Nanobody substitutions against a STAS domain-containing protein

Target, a STAS domain-containing protein: MEIPTIRMRLLAEAPSRLWMAAGGTLGVTTQRQLRQWLHDHAEDGYRKFFLDLRELRCADGALAGELCALFPRIADARFHLIGAPDRIRDCVIGDERFTLHTAPDTAWWQWAHGS

Starting nanobody, numbered sequentially along the chain: QVQLVESGGGSVQAGGSLRLSCVASGDTFSISALGWFRQAPGKEREGVAALYRRDGSTYYADSVKGRFTVSLDNAKNTVYLQMNSLKPEDTALYYCAAGVFIDDDGGALKPVTYWGQGTQVTVSA

A model of the two together, with the target as the first chain:
């Protein structure tokens, strides 16, 4: 029986936006780790979150309510999810704060706004 | 490194058309996306249109949909923006941009953006 692990790496940041990659498996403990990471950065003032989730999987024991609670409930926050697992995608369907991408290059346009 | 050079800007009257060009040079094999951004005086730079080399898909700002078309000539490393039915609110400095994703040591892809110097588009009422 494998214990779920998660790796989170901040790859780029700019004023109020960040690009992070997450890999590994979301179980009870690791989904709380990801949730805390996101909430901490929102408390630091980040409002645009570019999350590369292509190497992320949801464990069979992952709780649907916890998966849907991963993301800070901030009205002006925007989340660009790249390759989100189906169970996460299902949580965010219809939420205007979220944009789903199949590849990083499709998120690039919103990332590259003026500096 | 990537260098981008825009051309084709100018002055037109409302309802007119312009075609912008952007020639990419340098490490052009690494480019995964090309796009156009604009900045009007006193405003933040905004995205106008993008084209992704992997599948040729395109994206447009709502304000330009149906009027602007982005296209790519891979043989010339040139991205175009065809601008039709121009309005005074399209007046801006137009920038070409290239997106490059660099593999970091952990296997993730870091976004890097290269910018041109811009070409002015002015639309008179």
């Amino acid at each position: 029986m494998e214990i779920p692990t998660i790796r989170m790496r901040l790859l780029a940041e700019a004023p109020s936006r960040l690009w992070m990659a997450a890999g590994g498996t979301l179980g009870v403990t690791t989904q709380r780790q990801l949730r805390q990471w996101l909430h901490d950065h929102a408390e630091d003032g980040y409002r645009k979150f570019f999350l590369d989730l292509r190497e992320l999987r949801c464990a069979d024991g992952a709780l649907a309510g916890e998966l849907c609670a991963l993301f800070p409930r901030i009205a002006d926050a925007r989340f660009h999810l790249i390759g989100a697992p189906d169970r996460i995608r299902d949580c965010v369907i219809g939420d205007e704060r979220f944009t789903l991408h199949t590849a990083p290059d499709t998120a690039w346009w919103q990332w590259a706004h003026g500096s | 490194q990537v260098q981008l050079v825009e051309s084709g800007g100018g002055s037109v009257q409302a309802g007119g058309s312009l075609r912008l060009s952007c020639v990419a040079s340098g490490d052009t094999f690494s480019i995964s996306a090309l796009g156009w951004f604009r900045q009007a005086p006193g405003k933040e730079r905004e995205g106008v249109a993008a084209l992704y080399r992997r599948d040729g898909s395109t994206y447009y700002a709502d304000s330009v949909k149906g009027r602007f078309t982005v296209s790519l000539d891979n043989a010339k490393n040139t991205v175009y923006l065809q601008m039709n039915s121009l309005k005074p609110e399209d007046t801006a400095l137009y920038y070409c941009a290239a997106g490059v994703f660099i593999d970091d040591d952990g296997g993730a892809l870091k976004p890097v953006t290269y910018w041109g110097q811009g070409t002015q588009v002015t639309v008179s009422a």

Every structure and binding outcome here comes from computation rather than experiment.

Problem: Summarise the predicted binding consequence of P111Y.

Solution: Greatly reduced binding. Pro111, in the binder's CDR3, rests against target Ala12, Trp19 and Trp111. With tyrosine, no reliable complex emerges, perhaps because this spot suits proline's compact, rigid ring. The starting design remains the parent.

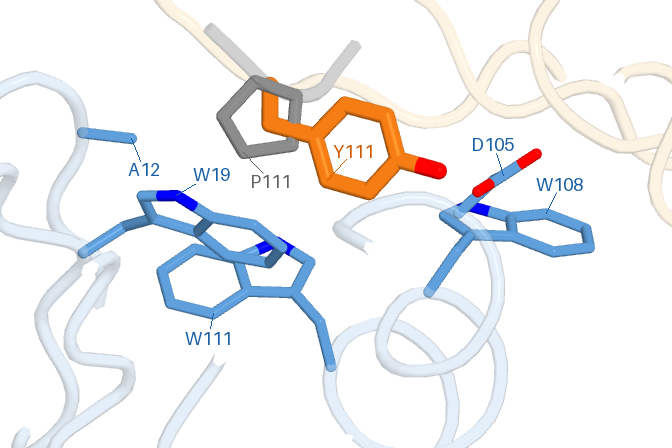
P111Y near target Ala12, Trp19 and Trp111, with the old side chain gray, the new one orange and target residues blue. Dashes in these pictures mark polar contacts in a single prediction; the text counts only contacts that most of the models share.

Problem: Does G35R/Y59I/G107D reduce predicted affinity?

Solution: Yes, affinity seems to fall sharply. The parent's Gly35 (CDR1) grazes target Trp108, its Tyr59 (CDR2) lies against Trp109, and its Gly107 (CDR3) brushes Arg9. The candidate has no dependable placement. Arginine may crowd Trp108, but the blame cannot be assigned.

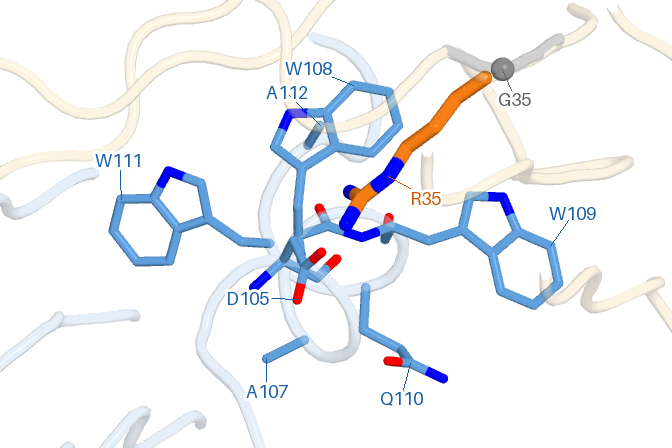
G35R overlaid on the parent's pose, near target Trp108 and Trp109.

Problem: For Y52W/L109F, which way does predicted binding move?

Solution: Downward: binding is expected to deteriorate. At CDR2 position 52, tryptophan keeps contact with target Asp105 and Thr106 and reaches Trp108 and Trp109, but loses tyrosine's hydrogen bond to the Thr106 backbone. CDR3 position 109 stays peripheral, while binder Pro111 loses target Trp111. Either enlargement might disturb the fit.

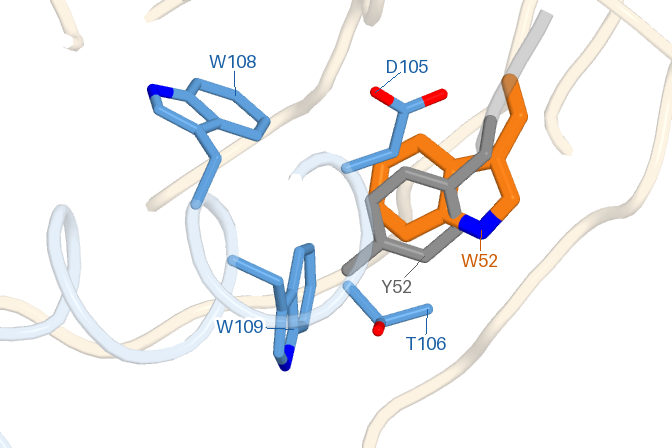
Y52W beside target Asp105, Thr106, Trp108 and Trp109.

Problem: How would G107I/A108D change modelled engagement?

Solution: It leaves engagement about the same. In CDR3, Asp108 keeps alanine's contact with target Leu11, adds Ala21 and forms salt bridges with Arg7 and Arg9. Ile107, like the glycine, only skims the target. Stripping water from the charges may offset their attraction. The parent stays.

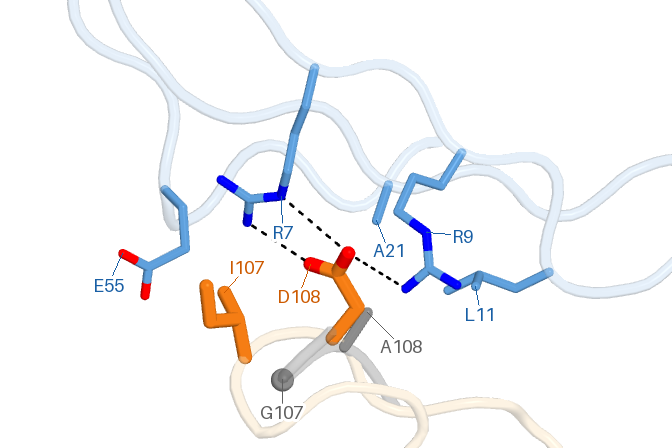
G107I/A108D near target Arg7, Arg9 and Leu11.

Problem: What is the predicted consequence of Y52Q/P111L?

Solution: Much weaker binding, with no trustworthy complex. The binder gives up both the aromatic ring against target Asp105 and Thr106 and the proline against Trp19. Either loss could be responsible.

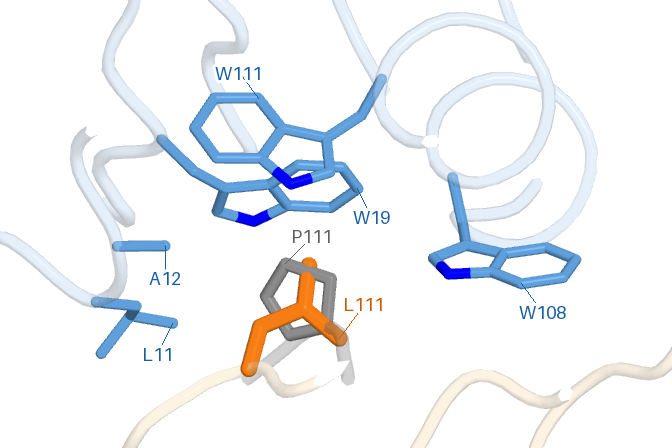
P111L near target Ala12, Trp19 and Trp111.

Problem: Does P111A lower the binder's expected affinity?

Solution: Yes, apparently by a lot, and the binder cannot be reliably placed. Small alanine fails as large tyrosine does, so bulk alone is no explanation. Proline probably supplies both a fit against target Trp19 and a backbone constraint that shapes CDR3.

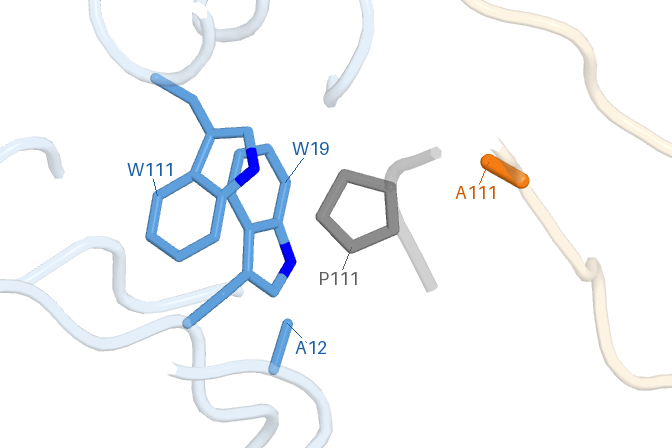
P111A overlaid on the parent's pose, near target Ala12, Trp19 and Trp111.

Problem: For Y59V/A98L, indicate the direction of any predicted change in binding.

Solution: No clear change. Binder Val59 meets target Trp109 as tyrosine did, and CDR3 position 98 still only brushes Trp108. The ring at 59 seems dispensable here. Neither substitution is kept.

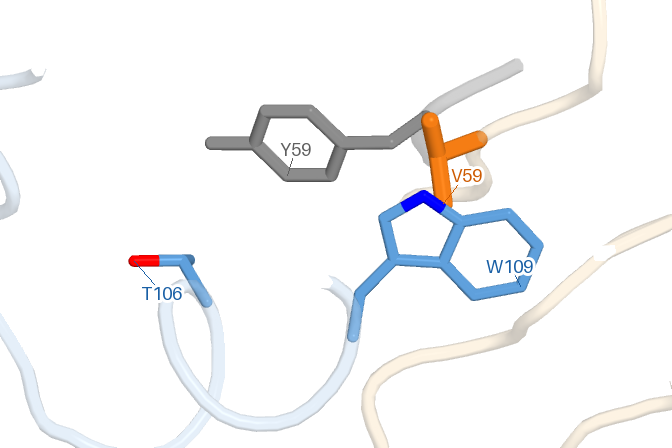
Y59V beside target Thr106 and Trp109.

Problem: How would G99A/A108G alter predicted engagement?

Solution: It strengthens engagement, and the candidate becomes the parent. In CDR3, Ala99 settles against target Trp108, which glycine hardly reached, while Gly108 largely releases Leu11. Binder Leu109 gains a backbone hydrogen bond to target Trp19, and binder Tyr52 loses its bond to Thr106. The added methyl may fill a gap, or the new glycine may relax the loop.

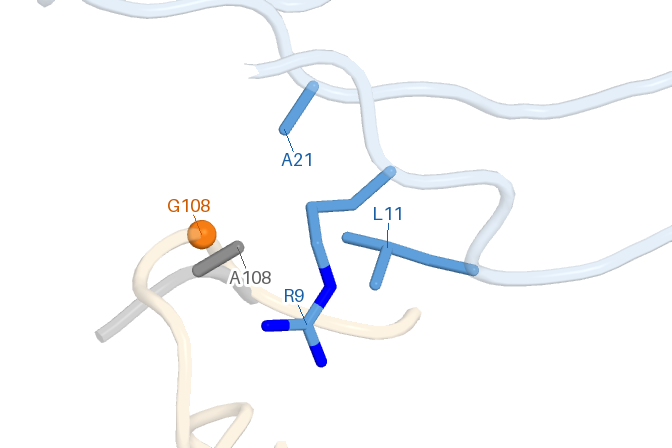
A108G near target Arg9, Leu11 and Ala21.

Problem: Summarise the expected effect of A99L/T113M on binding.

Solution: Severely reduced binding, without a credible complex. The parent's Ala99 and Thr113, both in CDR3, lie against target Trp108, and the threonine hydrogen-bonds to it. The longer replacements may crowd that ring, and methionine lacks threonine's hydroxyl.

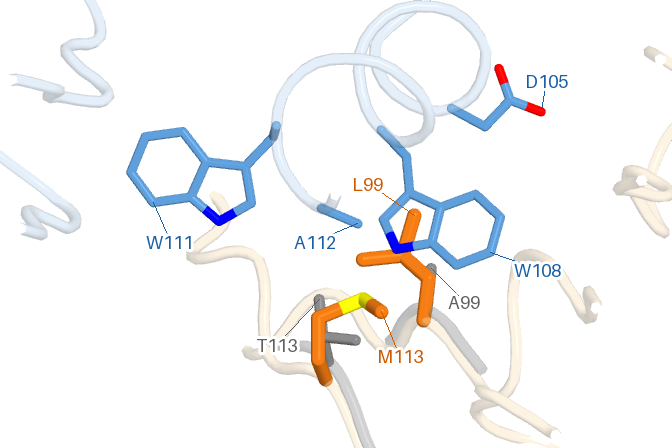
A99L/T113M near target Trp108 and Trp111.

Problem: Does Y59W/A97Y/D105W reduce modelled affinity?

Solution: Yes, it seems to drop steeply, and no placement is convincing. The parent's Tyr59 and Asp105 only graze target Thr106 and Arg9 respectively, whereas its Ala97 (CDR3) sits against Trp108. Crowding there is plausible, though any of the new rings could interfere.

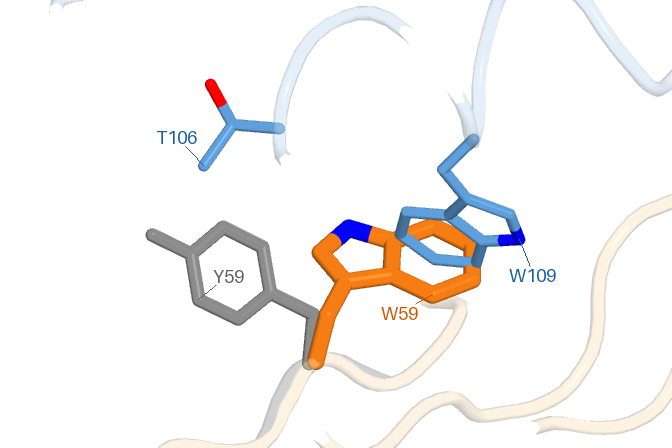
Y59W overlaid on the parent's pose, near target Thr106 and Trp109.

Problem: Which way does G106D shift predicted binding?

Solution: Neither way, appreciably. CDR3 Gly106 scarcely touches target Arg7 and Arg9, whereas aspartate lies against them and forms salt bridges. Again, charge pairing here brings no evident gain, possibly because water already satisfies these arginines. The parent stays.

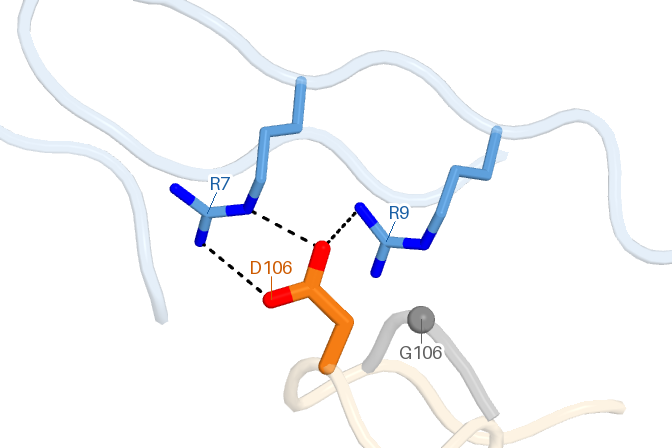
G106D beside target Arg7 and Arg9.

Problem: How would L34M/G107L/K110I change computed engagement?

Solution: It strengthens engagement, giving a new parent. Binder Gly107 had no consistent contact, but leucine lies along target Arg7 to Arg9, Ala21 to Gly23 and Glu55, with a backbone hydrogen bond to Arg9. Met34 (CDR1) remains marginal, Ile110 (CDR3) loosens lysine's contact with target Leu11, and the binder's backbone bond to Trp19 disappears. Leu107 covering these strands is the likeliest benefit, though it is not tested alone.

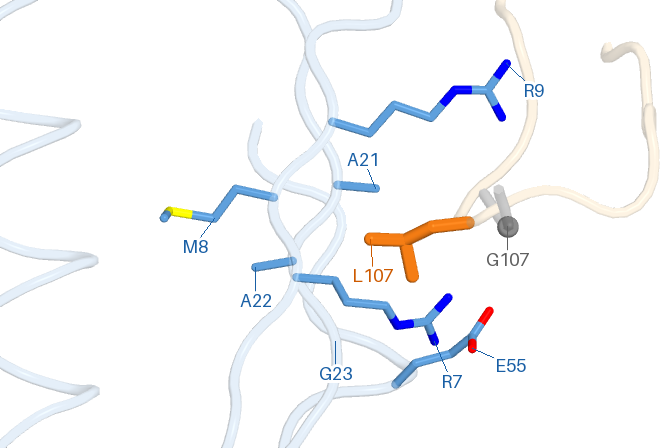
G107L among target Arg7, Met8, Arg9, Ala21, Ala22, Gly23 and Glu55.

Problem: What binding consequence is predicted for A33P/Y59N/P111L?

Solution: Greatly reduced binding, with no reliable arrangement. Binder Tyr59 has no steady contact to lose in this parent, but Ala33 (CDR1) touches target Trp108, and proline could distort that loop. Replacing binder Pro111 may be enough by itself.

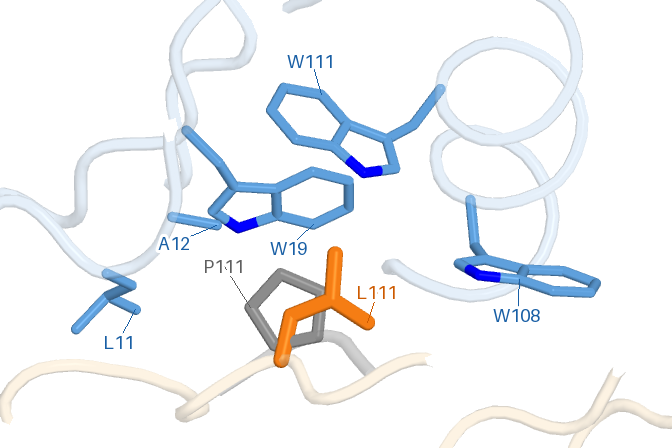
P111L near target Ala12, Trp19 and Trp108.

Problem: Does F101E/P111Y/T113M reduce predicted affinity?

Solution: Yes, it appears far lower, and the complex is left uncertain. CDR3 Phe101 nestles among target Trp19, Pro104, Asp105 and Trp108, so glutamate would bring charge into a largely nonpolar site beside another acid. The binder also loses Pro111 and the Thr113 hydroxyl, so the causes cannot be separated.

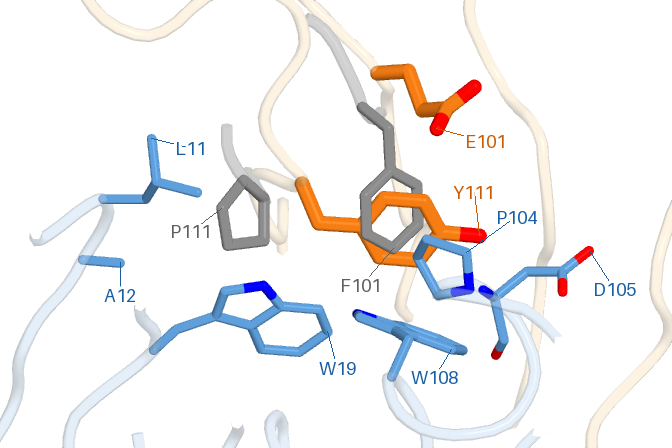
F101E/P111Y overlaid on the parent's pose, near target Trp19, Pro104, Asp105 and Trp108.

Problem: For A50S/A99V/L109I, give the direction of any modelled change in binding.

Solution: Downward: binding deteriorates greatly. Binder Ser50 (CDR2) and Val99 still touch target Trp109 and Trp108 respectively, and Ile109 firms up contact with Pro104 and hydrogen-bonds through its backbone to Trp19. Binder Leu107, however, loses Met8, Gly23 and its bond to Arg9. Branched valine may displace the loop, but the contacts do not explain so large a drop.

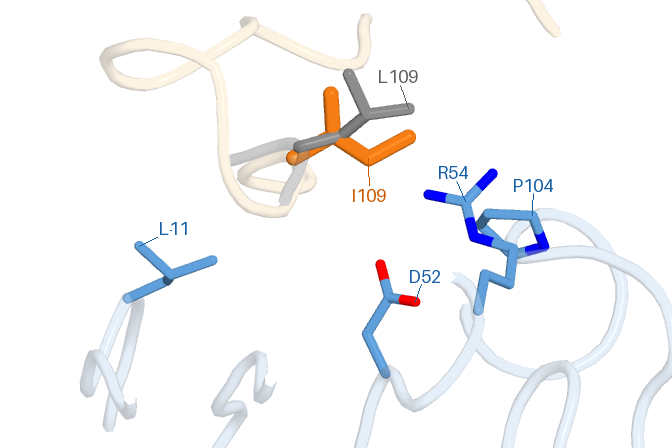
L109I near target Leu11, Asp52, Arg54 and Pro104.

Problem: How would R54L/P111S affect expected engagement?

Solution: It weakens engagement drastically, leaving no dependable complex. Leucine cannot make the salt bridge between binder Arg54 (CDR2) and target Asp105, and serine removes the proline beside Ala12 and Trp19. Since other Pro111 replacements fail alone, the bridge's value remains unclear.

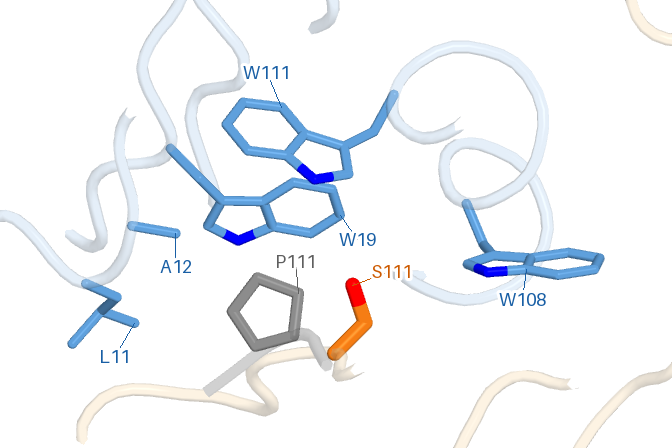
P111S near target Ala12, Trp19 and Trp111.

Problem: Summarise the predicted binding consequence of Y52R.

Solution: Much reduced binding. Arginine keeps tyrosine's contacts with target Asp105 and Thr106 and adds a salt bridge to Asp105, while binder Leu107 loses Met8, Ala22 and its bond to Arg9. A flexible, charged chain seems a poor substitute for a flat ring here, perhaps also because binder Arg54 already pairs with that aspartate.

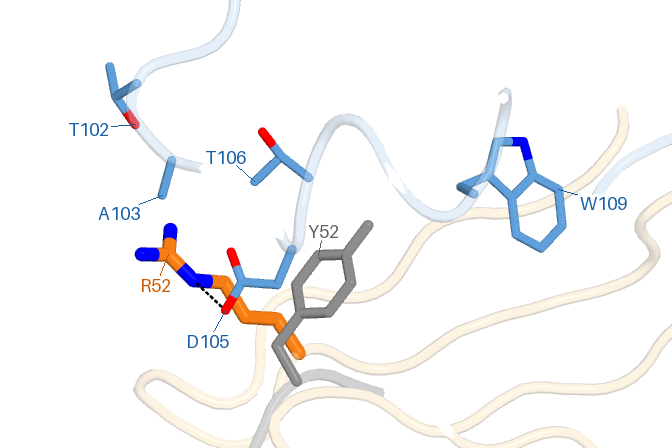
Y52R beside target Asp105, Thr106 and Trp109.

Problem: Does Y52F reduce the binder's predicted affinity?

Solution: No, affinity seems to increase, and the substitution is kept. Phenylalanine retains target Asp105 and Thr106 and adds Trp109. Binder Leu109 regains its backbone bond to Trp19, although Leu107 loses some contacts. Tyrosine's hydroxyl no longer bonds to Thr106 in the parent, so removing it probably costs little and lets the ring sit better.

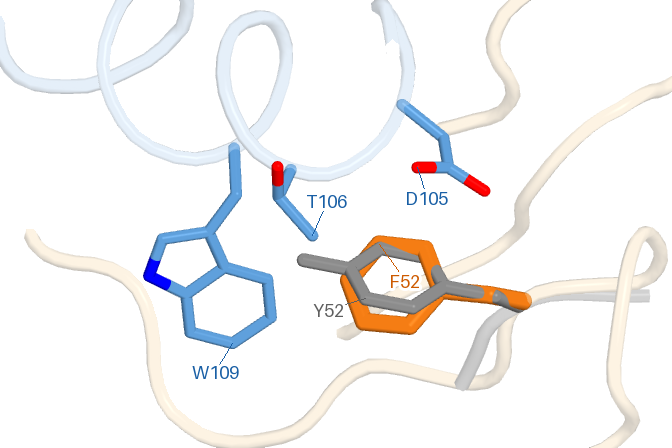
Y52F beside target Asp105, Thr106 and Trp109.

The best design carries L34M/Y52F/G99A/G107L/A108G/K110I. Its interface is modelled with confidence, and it is predicted to bind far better than the starting nanobody.

Final sequence: QVQLVESGGGSVQAGGSLRLSCVASGDTFSISAMGWFRQAPGKEREGVAALFRRDGSTYYADSVKGRFTVSLDNAKNTVYLQMNSLKPEDTALYYCAAAVFIDDDGLGLIPVTYWGQGTQVTVSA

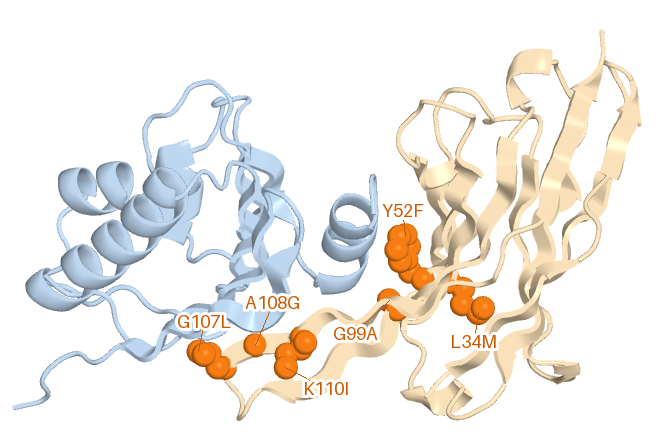
The final complex, target pale blue and binder pale orange, with side chains that differ from the start as orange spheres.

What does this target want? The predictions favor a close, mostly nonpolar fit around its helical Trp108 and Trp109. Around Trp108, the binder keeps small alanines at 33, 97 and 99, aromatic Phe101 and hydrogen-bonding Thr113, though these are varied only in combinations. Beside Trp109, phenylalanine at 52 outperforms tyrosine, with binder Arg54 pairing with target Asp105 nearby.

On the target's strands, the predictions favor proline at 111 against Ala12 and Trp19, and probably leucine at 107, next to Gly108, over Arg7, Arg9 and Ala21. They argue against replacing Pro111, putting arginine at 52 or adding bulk at 97 and 99. Extra aspartates facing the target's arginines make salt bridges but bring no clear predicted gain.